Editing a nanobody against an S24 family peptidase

The surface this nanobody covers on an S24 family peptidase from Paraburkholderia is made mostly of loops and strands, with hydrophobic side chains lying among charged ones.

The target sequence, possibly one domain of the protein: MDASKARPVFVVDTSRSLENEEQYAGDSKPVSSVKYASIATDDPGAFLIPVTDATMSPRYRPGEHVLVEPGEKYEAGDDVYVQLRRGERMIRELMSLDGLAIELAAHNCPGEPRVRIPLSDVQFIYYVSHAVPPRRIKTLSLG

The starting nanobody: EVQLVESGGGVVQPGGSLRLSCVASRIINGIFPMAWYRQTPGNQRDWLATISYDGRALYADSVKGRFTVSRDNAKNTVYLQMNSLRPEDTALYYCRDLVLLYWGQGTLVTVSS

Structure prediction before any mutation:
């Protein structure tokens, strides 16, 4: 019964797919530390990703992280973390979703930057909850 | 280097039960969220369940109510209890850590009538 208690949520390696990626035995990478933040979330699969550019400014600024909650429902108007089957990853506003495609937009893009992406090209769409400031990010030494 | 080792797979009749185990190396400590997946030949790995460090879980609709994930952090082990097994549950079952994103080698479950 820890509903009022924040829990560790880890920054994941965004260089790899979270879904359907294969790794053979012996394919390990040396890691000496991981980053995390203590965050209250109802999603046991929640993770953090870094914001690396200004496309979603001012809501998500470079140097911040965002909380991704894969178990949460999303709808038009929400921010989402999207990975394409070709590997491209992005944080965008979900403008619309029909049975064939999604439409995505950046918050900080002059003009009308909507991009329509067929669902057949999408590996996952996950809900983005909120930004996490840099001061909240901690390092855990693994050895 | 093997970071995760699954075990407990085998052959079972429809309606039967199995309990899978996933033992993590000490590098993957007991605070990492863990997940179970399964895979049939020629298909992508399907997510089944995720468990947080404190034991809270989320399940795919296809297994909700039949499968239960649990963990024993002192033993660095995650379990998947599978009940009411069906032929379509036949697959290679994998565990995965959700921080470093390592996979285990998998354990085969066969449900045959």
């Amino acid at each position: 019964m820890d509903a009022s208690k924040a829990r560790p949520v880890f920054v994941v390696d965004t260089s790899r797919s979270l879904e359907n990626e294969e790794q053979y035995a012996g394919d390990s990478k040396p890691v000496s530390s991981v980053k995390y933040a203590s965050i209250a979330t109802d999603d046991p699969g929640a993770f953090l990703i870094p914001v690396t550019d200004a496309t979603m400014s001012p809501r998500y600024r470079p140097g911040e992280h965002v909380l991704v909650e894969p178990g949460e429902k999303y709808e038009a108007g929400d921010d989402v973390y999207v990975q394409l089957r070709r590997g491209e990853r992005m944080i965008r506003e979900l403008m619309s979703l029909d049975g064939l495609a999604i439409e995505l937009a950046a918050h900080n893009c002059p003009g009308e930057p909507r991009v329509r992406i067929p669902l057949s090209d999408v590996q996952f769409i996950y809900y983005v909850s909120h930004a996490v400031p840099p001061r909240r990010i901690k390092t855990l030494s693994l050895g | 280097e093997v970071q995760l080792v699954e075990s407990g797979g085998g052959v079972v009749q429809p309606g039967g039960s199995l309990r899978l185990s996933c033992v993590a190396s000490r590098i993957i400590n007991g605070i990492f969220p863990m997940a179970w997946y399964r895979q049939t030949p020629g298909n992508q790995r399907d997510w089944l369940a995720t468990i947080s460090y404190d034991g809270r879980a989320l399940y795919a609709d296809s297994v909700k109510g039949r499968f239960t994930v649990s963990r024993d952090n002192a033993k660095n082990t995650v379990y998947l209890q599978m009940n009411s097994l069906r032929p379509e549950d036949t697959a290679l079952y994998y565990c995965r850590d959700l921080v470093l994103l390592y996979w285990g080698q998998g354990t085969l479950v066969t449900v045959s009538s």

Every structure here, like every gain or loss, is estimated by computation rather than measured. Numbering runs sequentially along each chain, following no antibody scheme. Each mutant is made from the template, the best design so far, and its edits fall in the nanobody's binding loops, CDR1, CDR2 and CDR3.

What does D54L/L100V, in CDR2 and CDR3, do to the starting design? It is predicted to be severely damaging. Binder D54 forms a salt bridge with target R7, and L100 rests against target V31. The mutant cannot be placed reliably, plausibly because leucine has no charge to offer and valine has less reach.

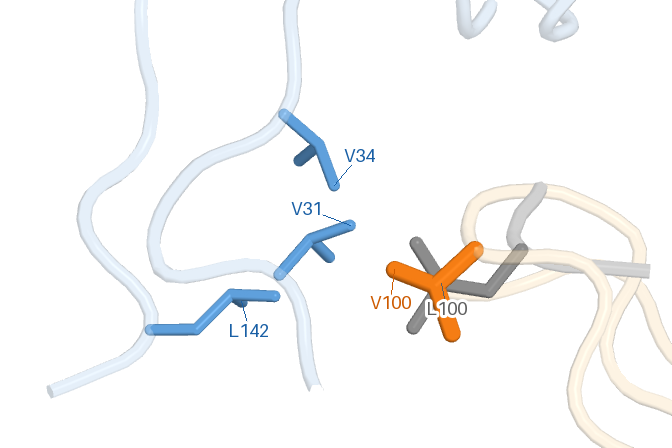
L100V near target V31, V34 and L142, with the old side chain gray, the new one orange and target residues blue. Here and below, any dashes link polar atoms that lie close in one sampled model; only those that persist from model to model count as bonds in the text.

How does L58R/L98K, in the same loops, compare? It comes out ahead and becomes the template. Where L58 lies against target P44, R58 keeps that contact, forms salt bridges with target D43 and E72, and hydrogen-bonds to the backbone of target G71. Position 98 only grazes target V12 either way, and binder Y102 loses a hydrogen bond to the backbone of target K29. Arginine reaching an acidic patch is the likelier explanation, though the edits are not separated.

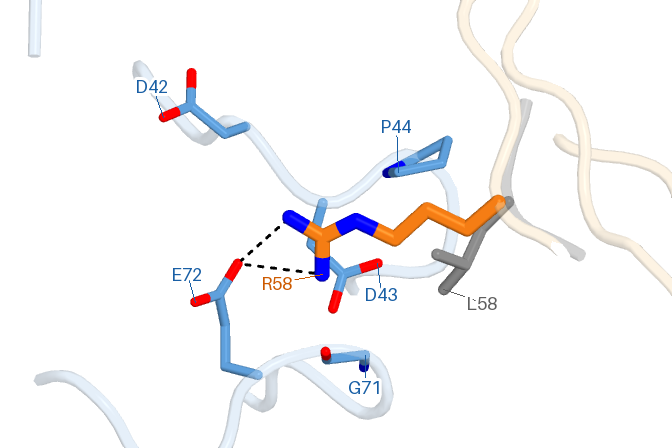
L58R with target D42, D43, P44, G71 and E72.

What follows from P33V/T50Y/D54Y, across CDR1 and CDR2? The mutant scores far below the template, with no dependable binding arrangement. Binder P33 and T50 both sit lightly beside target P44, where a tyrosine may be too bulky, and Y54 cannot keep the salt bridge to target R7.

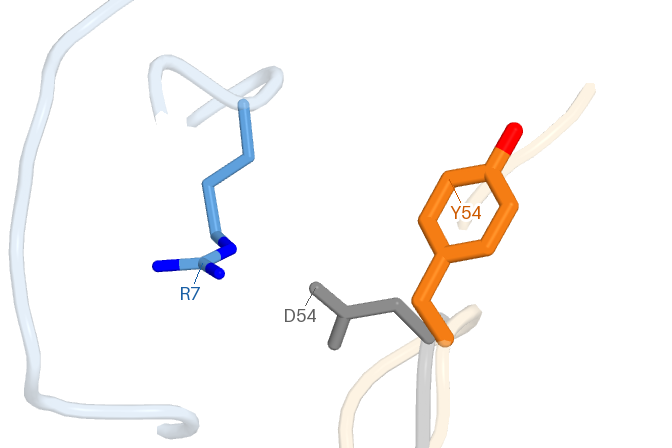
D54Y beside target R7, with the mutant laid onto the template's pose.

And N29F/I31P, both in CDR1? This mutant falls far behind, and its placement is uncertain. N29 only brushes target L140, but I31 sits against target F10. Proline may bend the loop away from that ring, although the large phenylalanine could also contribute.

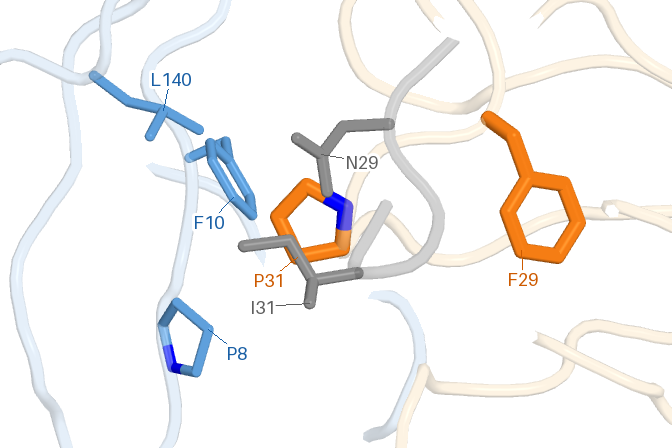
N29F/I31P overlaid on the template's pose, near target P8, F10 and L140.

Where does F32L/R56G, in CDR1 and CDR2, land? It underperforms badly in silico. F32 spans target F10 and V34, whereas leucine keeps only F10. R56, despite lying near the like-charged target R7, forms a salt bridge with target D42 and hydrogen-bonds to the target backbone at T41 and D42; glycine gives all this up. New CDR3 contacts with target D13 and V34 apparently do not compensate.

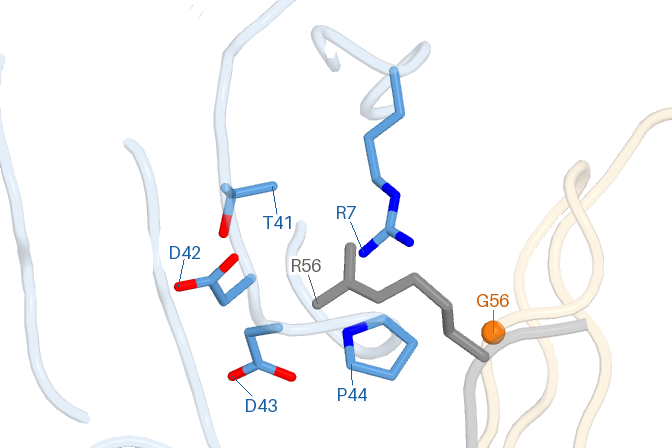
R56G with target R7, T41, D42 and P44.

What about N29R/Y102V, in CDR1 and CDR3? It scores far lower and has no trustworthy pose. N29 is marginal to the interface, while binder Y102 leans on target Y24, an aromatic contact that the smaller valine probably cannot reproduce.

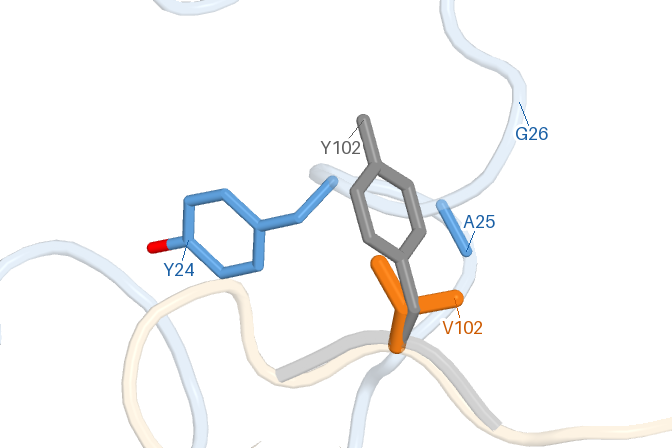
Y102V overlaid on the template's pose, near target Y24, A25 and G26.

How does S52K/Y102D, in CDR2 and CDR3, fare? It is predicted to be highly damaging, leaving the complex unresolved. The small S52 fits against target P44, where lysine may lack room, and aspartate would put a charge beside the ring of target Y24.

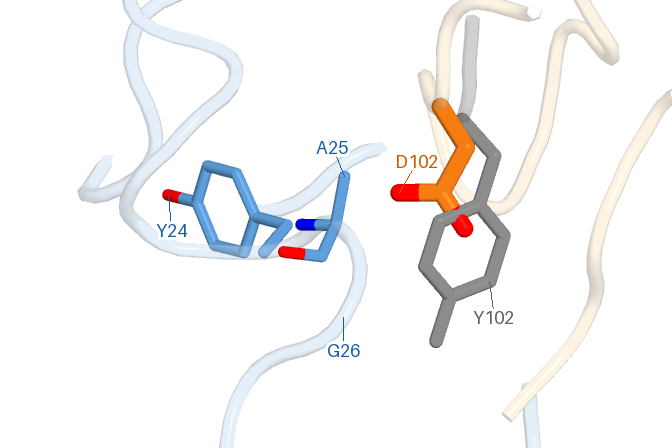
Y102D near target Y24, A25 and G26, laid onto the template's pose.

What happens with lysines in both loops, R58K/Y102K? The mutant comes out far behind, without a credible placement. Lysine keeps the charge at 58 but lacks the branched tip that may let arginine engage target D43, E72 and G71 together. Losing the aromatic partner for target Y24 could equally be responsible.

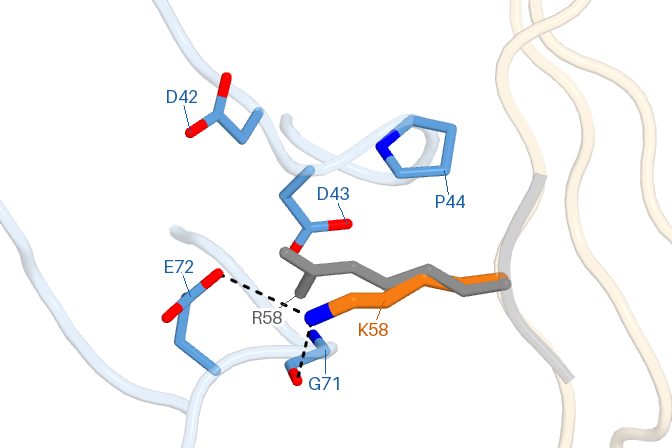
R58K with target D43, P44, G71 and E72.

What is the effect of I31L/K98L, in CDR1 and CDR3? It outperforms the template in silico, and both edits carry forward. L31 meets target F10 as isoleucine does, and the restored L98 still only skims target V12. Binder R58 even loses its salt bridge to target E72, so the contacts do not explain the gain.

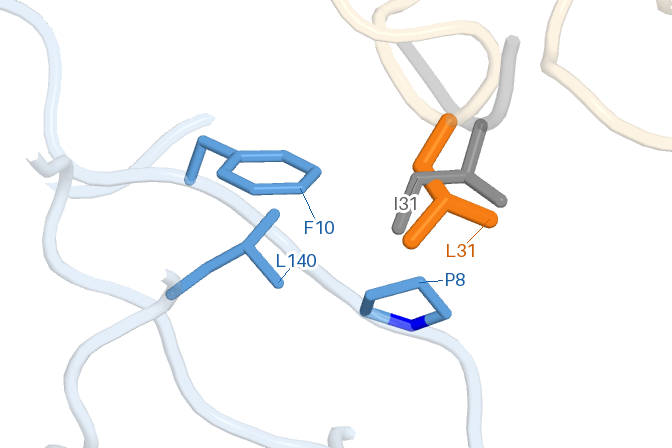
I31L with target P8, F10 and L140.

How does this template respond to R56A/R58N/L98F? The mutant scores far below it and cannot be positioned with confidence. In CDR2, R56 reaches the backbone of target D42, and R58 lies along target P44 and G71. Shorter, neutral residues probably leave this acidic region poorly covered, while the role of F98 is unclear.

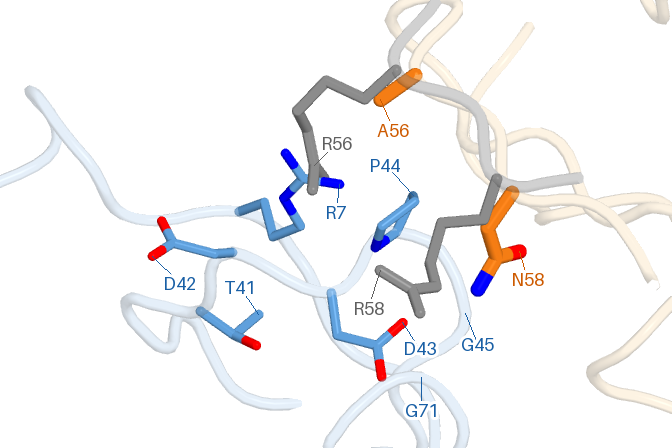
R56A/R58N with target R7, D42, D43, P44 and G71.

What of L31I/R58N, in CDR1 and CDR2? It trails by a wide margin in the prediction. I31 now makes only glancing contact with target F10, and N58 keeps target P44 but no longer reaches G71. Either loss could matter.

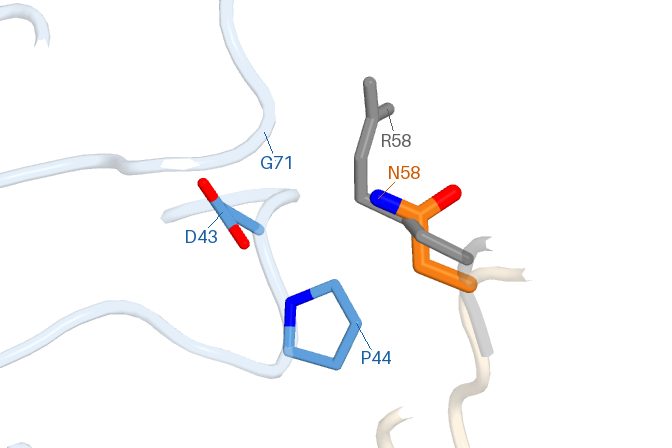
R58N with target D43, P44 and G71.

Where does F32Y/L101F, in CDR1 and CDR3, stand? It underperforms heavily in silico, with no reliable pose. F32 nestles among target F10, V34 and L142, a hydrophobic setting that may penalize an added hydroxyl. L101 fits against target V12 and S17, where a rigid ring may not.

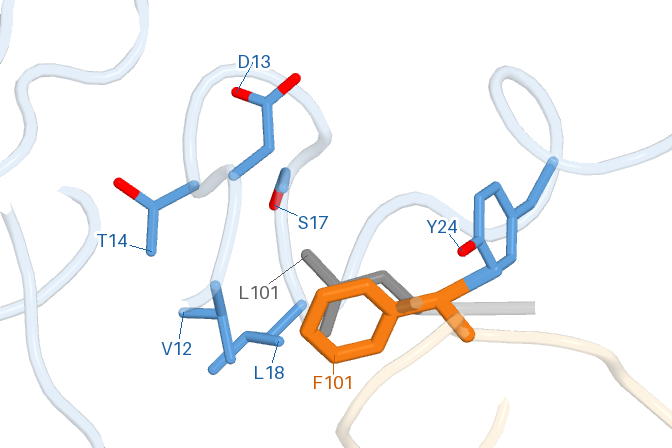
L101F with target V12, S17, L18 and Y24.

What does R58Q/L101I, in CDR2 and CDR3, bring? It comes out far behind. Glutamine, like asparagine, holds target P44 but loses G71, and it has no charge to complement the nearby acids. I101 keeps target V12 and trades S17 for L18, so altered CDR3 packing may share the blame.

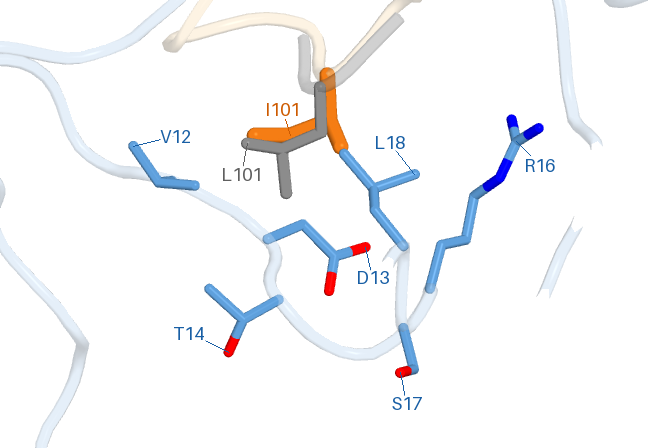
L101I with target V12, R16, S17 and L18.

How about R56G/L100Y, in the same loops? It is predicted to be strongly damaging. Y100 actually makes closer contact than leucine, settling against target V31 and L142 and hydrogen-bonding to the backbone of target S33. Glycine, however, abandons target D42 and may loosen CDR2, which could outweigh those additions.

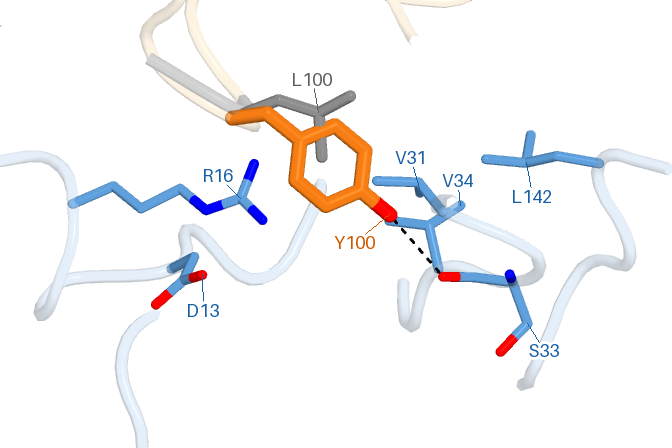
L100Y with target V31, S33, V34 and L142.

What comes of N29S/R56K/A57M, in CDR1 and CDR2? It scores above the template and replaces it. K56 lies against target D42 without arginine's close approach to target R7, and binder R58 regains its packing with target D43 and its salt bridge to E72. Positions 29 and 57 remain peripheral. Reduced charge repulsion is a reasonable reading, but no edit is isolated.

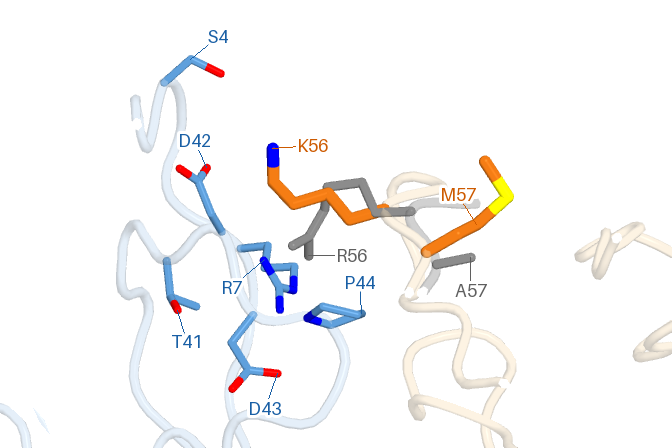
R56K/A57M with target R7, D42, D43 and P44.

How does K56G/R58N/L100Y, in CDR2 and CDR3, perform? It falls far below the new template, and its pose is doubtful. The edits remove the positive charges facing target D42, D43 and E72, probably a serious loss. They also replace L100, which now sits against target V31 and L142.

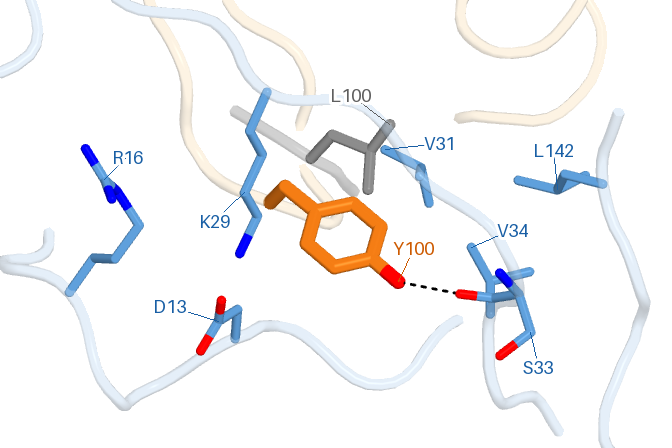
L100Y near target R16, V31, S33 and L142.

What does I27M/S29L do in CDR1? It underperforms in silico. The faint contacts of I27 with target P30, L142 and G143, and of S29 with target L140, fade, and binder L31 leaves target F10. The nanobody's N-terminus picks up target A25 and G26 instead, suggesting a shift away from the hydrophobic patch.

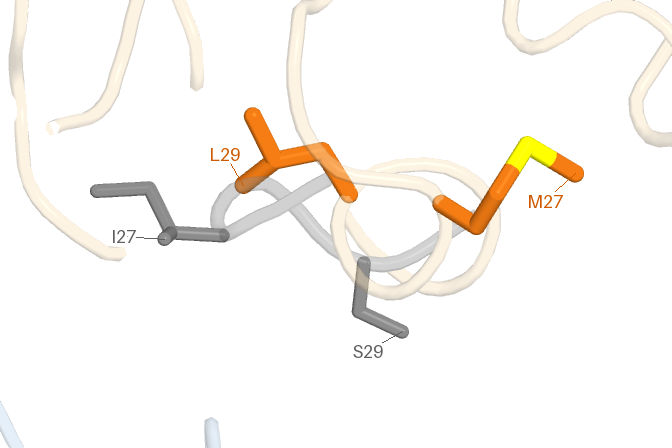
I27M/S29L with the old binder laid onto the new pose and no target residue close enough to draw.

And M57E/L100E, in CDR2 and CDR3? It comes out behind. E57 stays at the fringe of target P44. E100 keeps target R16 and V31, adding a hydrogen bond to the V31 backbone, but loses target L142. CDR1 contacts with target F10 and V34 also thin out, so a charge may sit poorly beside this nonpolar surface.

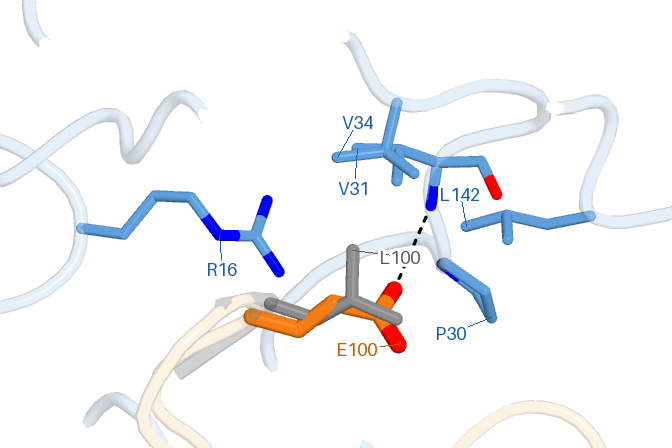
L100E with target R16, V31, V34 and L142.

The best design overall carries N29S/I31L/R56K/A57M/L58R and scores far above the start, with a confidently predicted interface.

Its sequence: EVQLVESGGGVVQPGGSLRLSCVASRIISGLFPMAWYRQTPGNQRDWLATISYDGKMRYADSVKGRFTVSRDNAKNTVYLQMNSLRPEDTALYYCRDLVLLYWGQGTLVTVSS

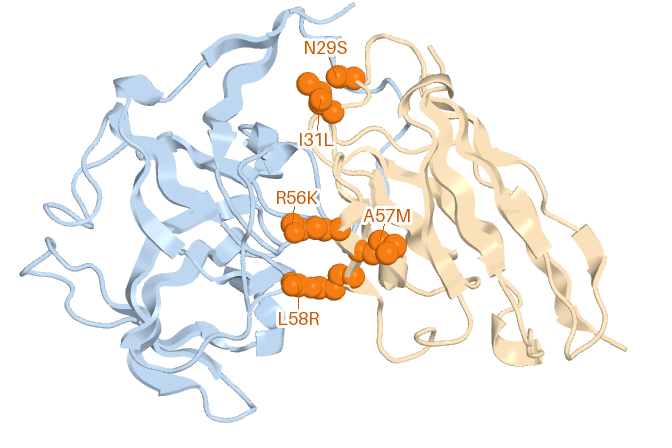
The final complex, with the target pale blue, the binder pale orange and side chains that differ from the start as orange spheres.

On the target's hydrophobic patch, the predictions favor nonpolar binder side chains: L31 and V99 on target F10, F32 across target F10, V34 and L142, L100 against target V31 and L142, and L101 against target V12 and R16. On the charged region, they favor a complementary CDR2: acidic D54 for target R7, lysine at 56 beside target D42, and arginine at 58 reaching target D43, G71 and E72, with small T50 and S52 over target P44.

The predictions disfavor mutants that remove the charge at binder positions 54, 56 or 58, enlarge 50 or 52, put proline at 31 or glutamate at 100, or replace F32, L101 or Y102. Because every mutant combines edits, these cautions apply more firmly to the combinations than to any single residue.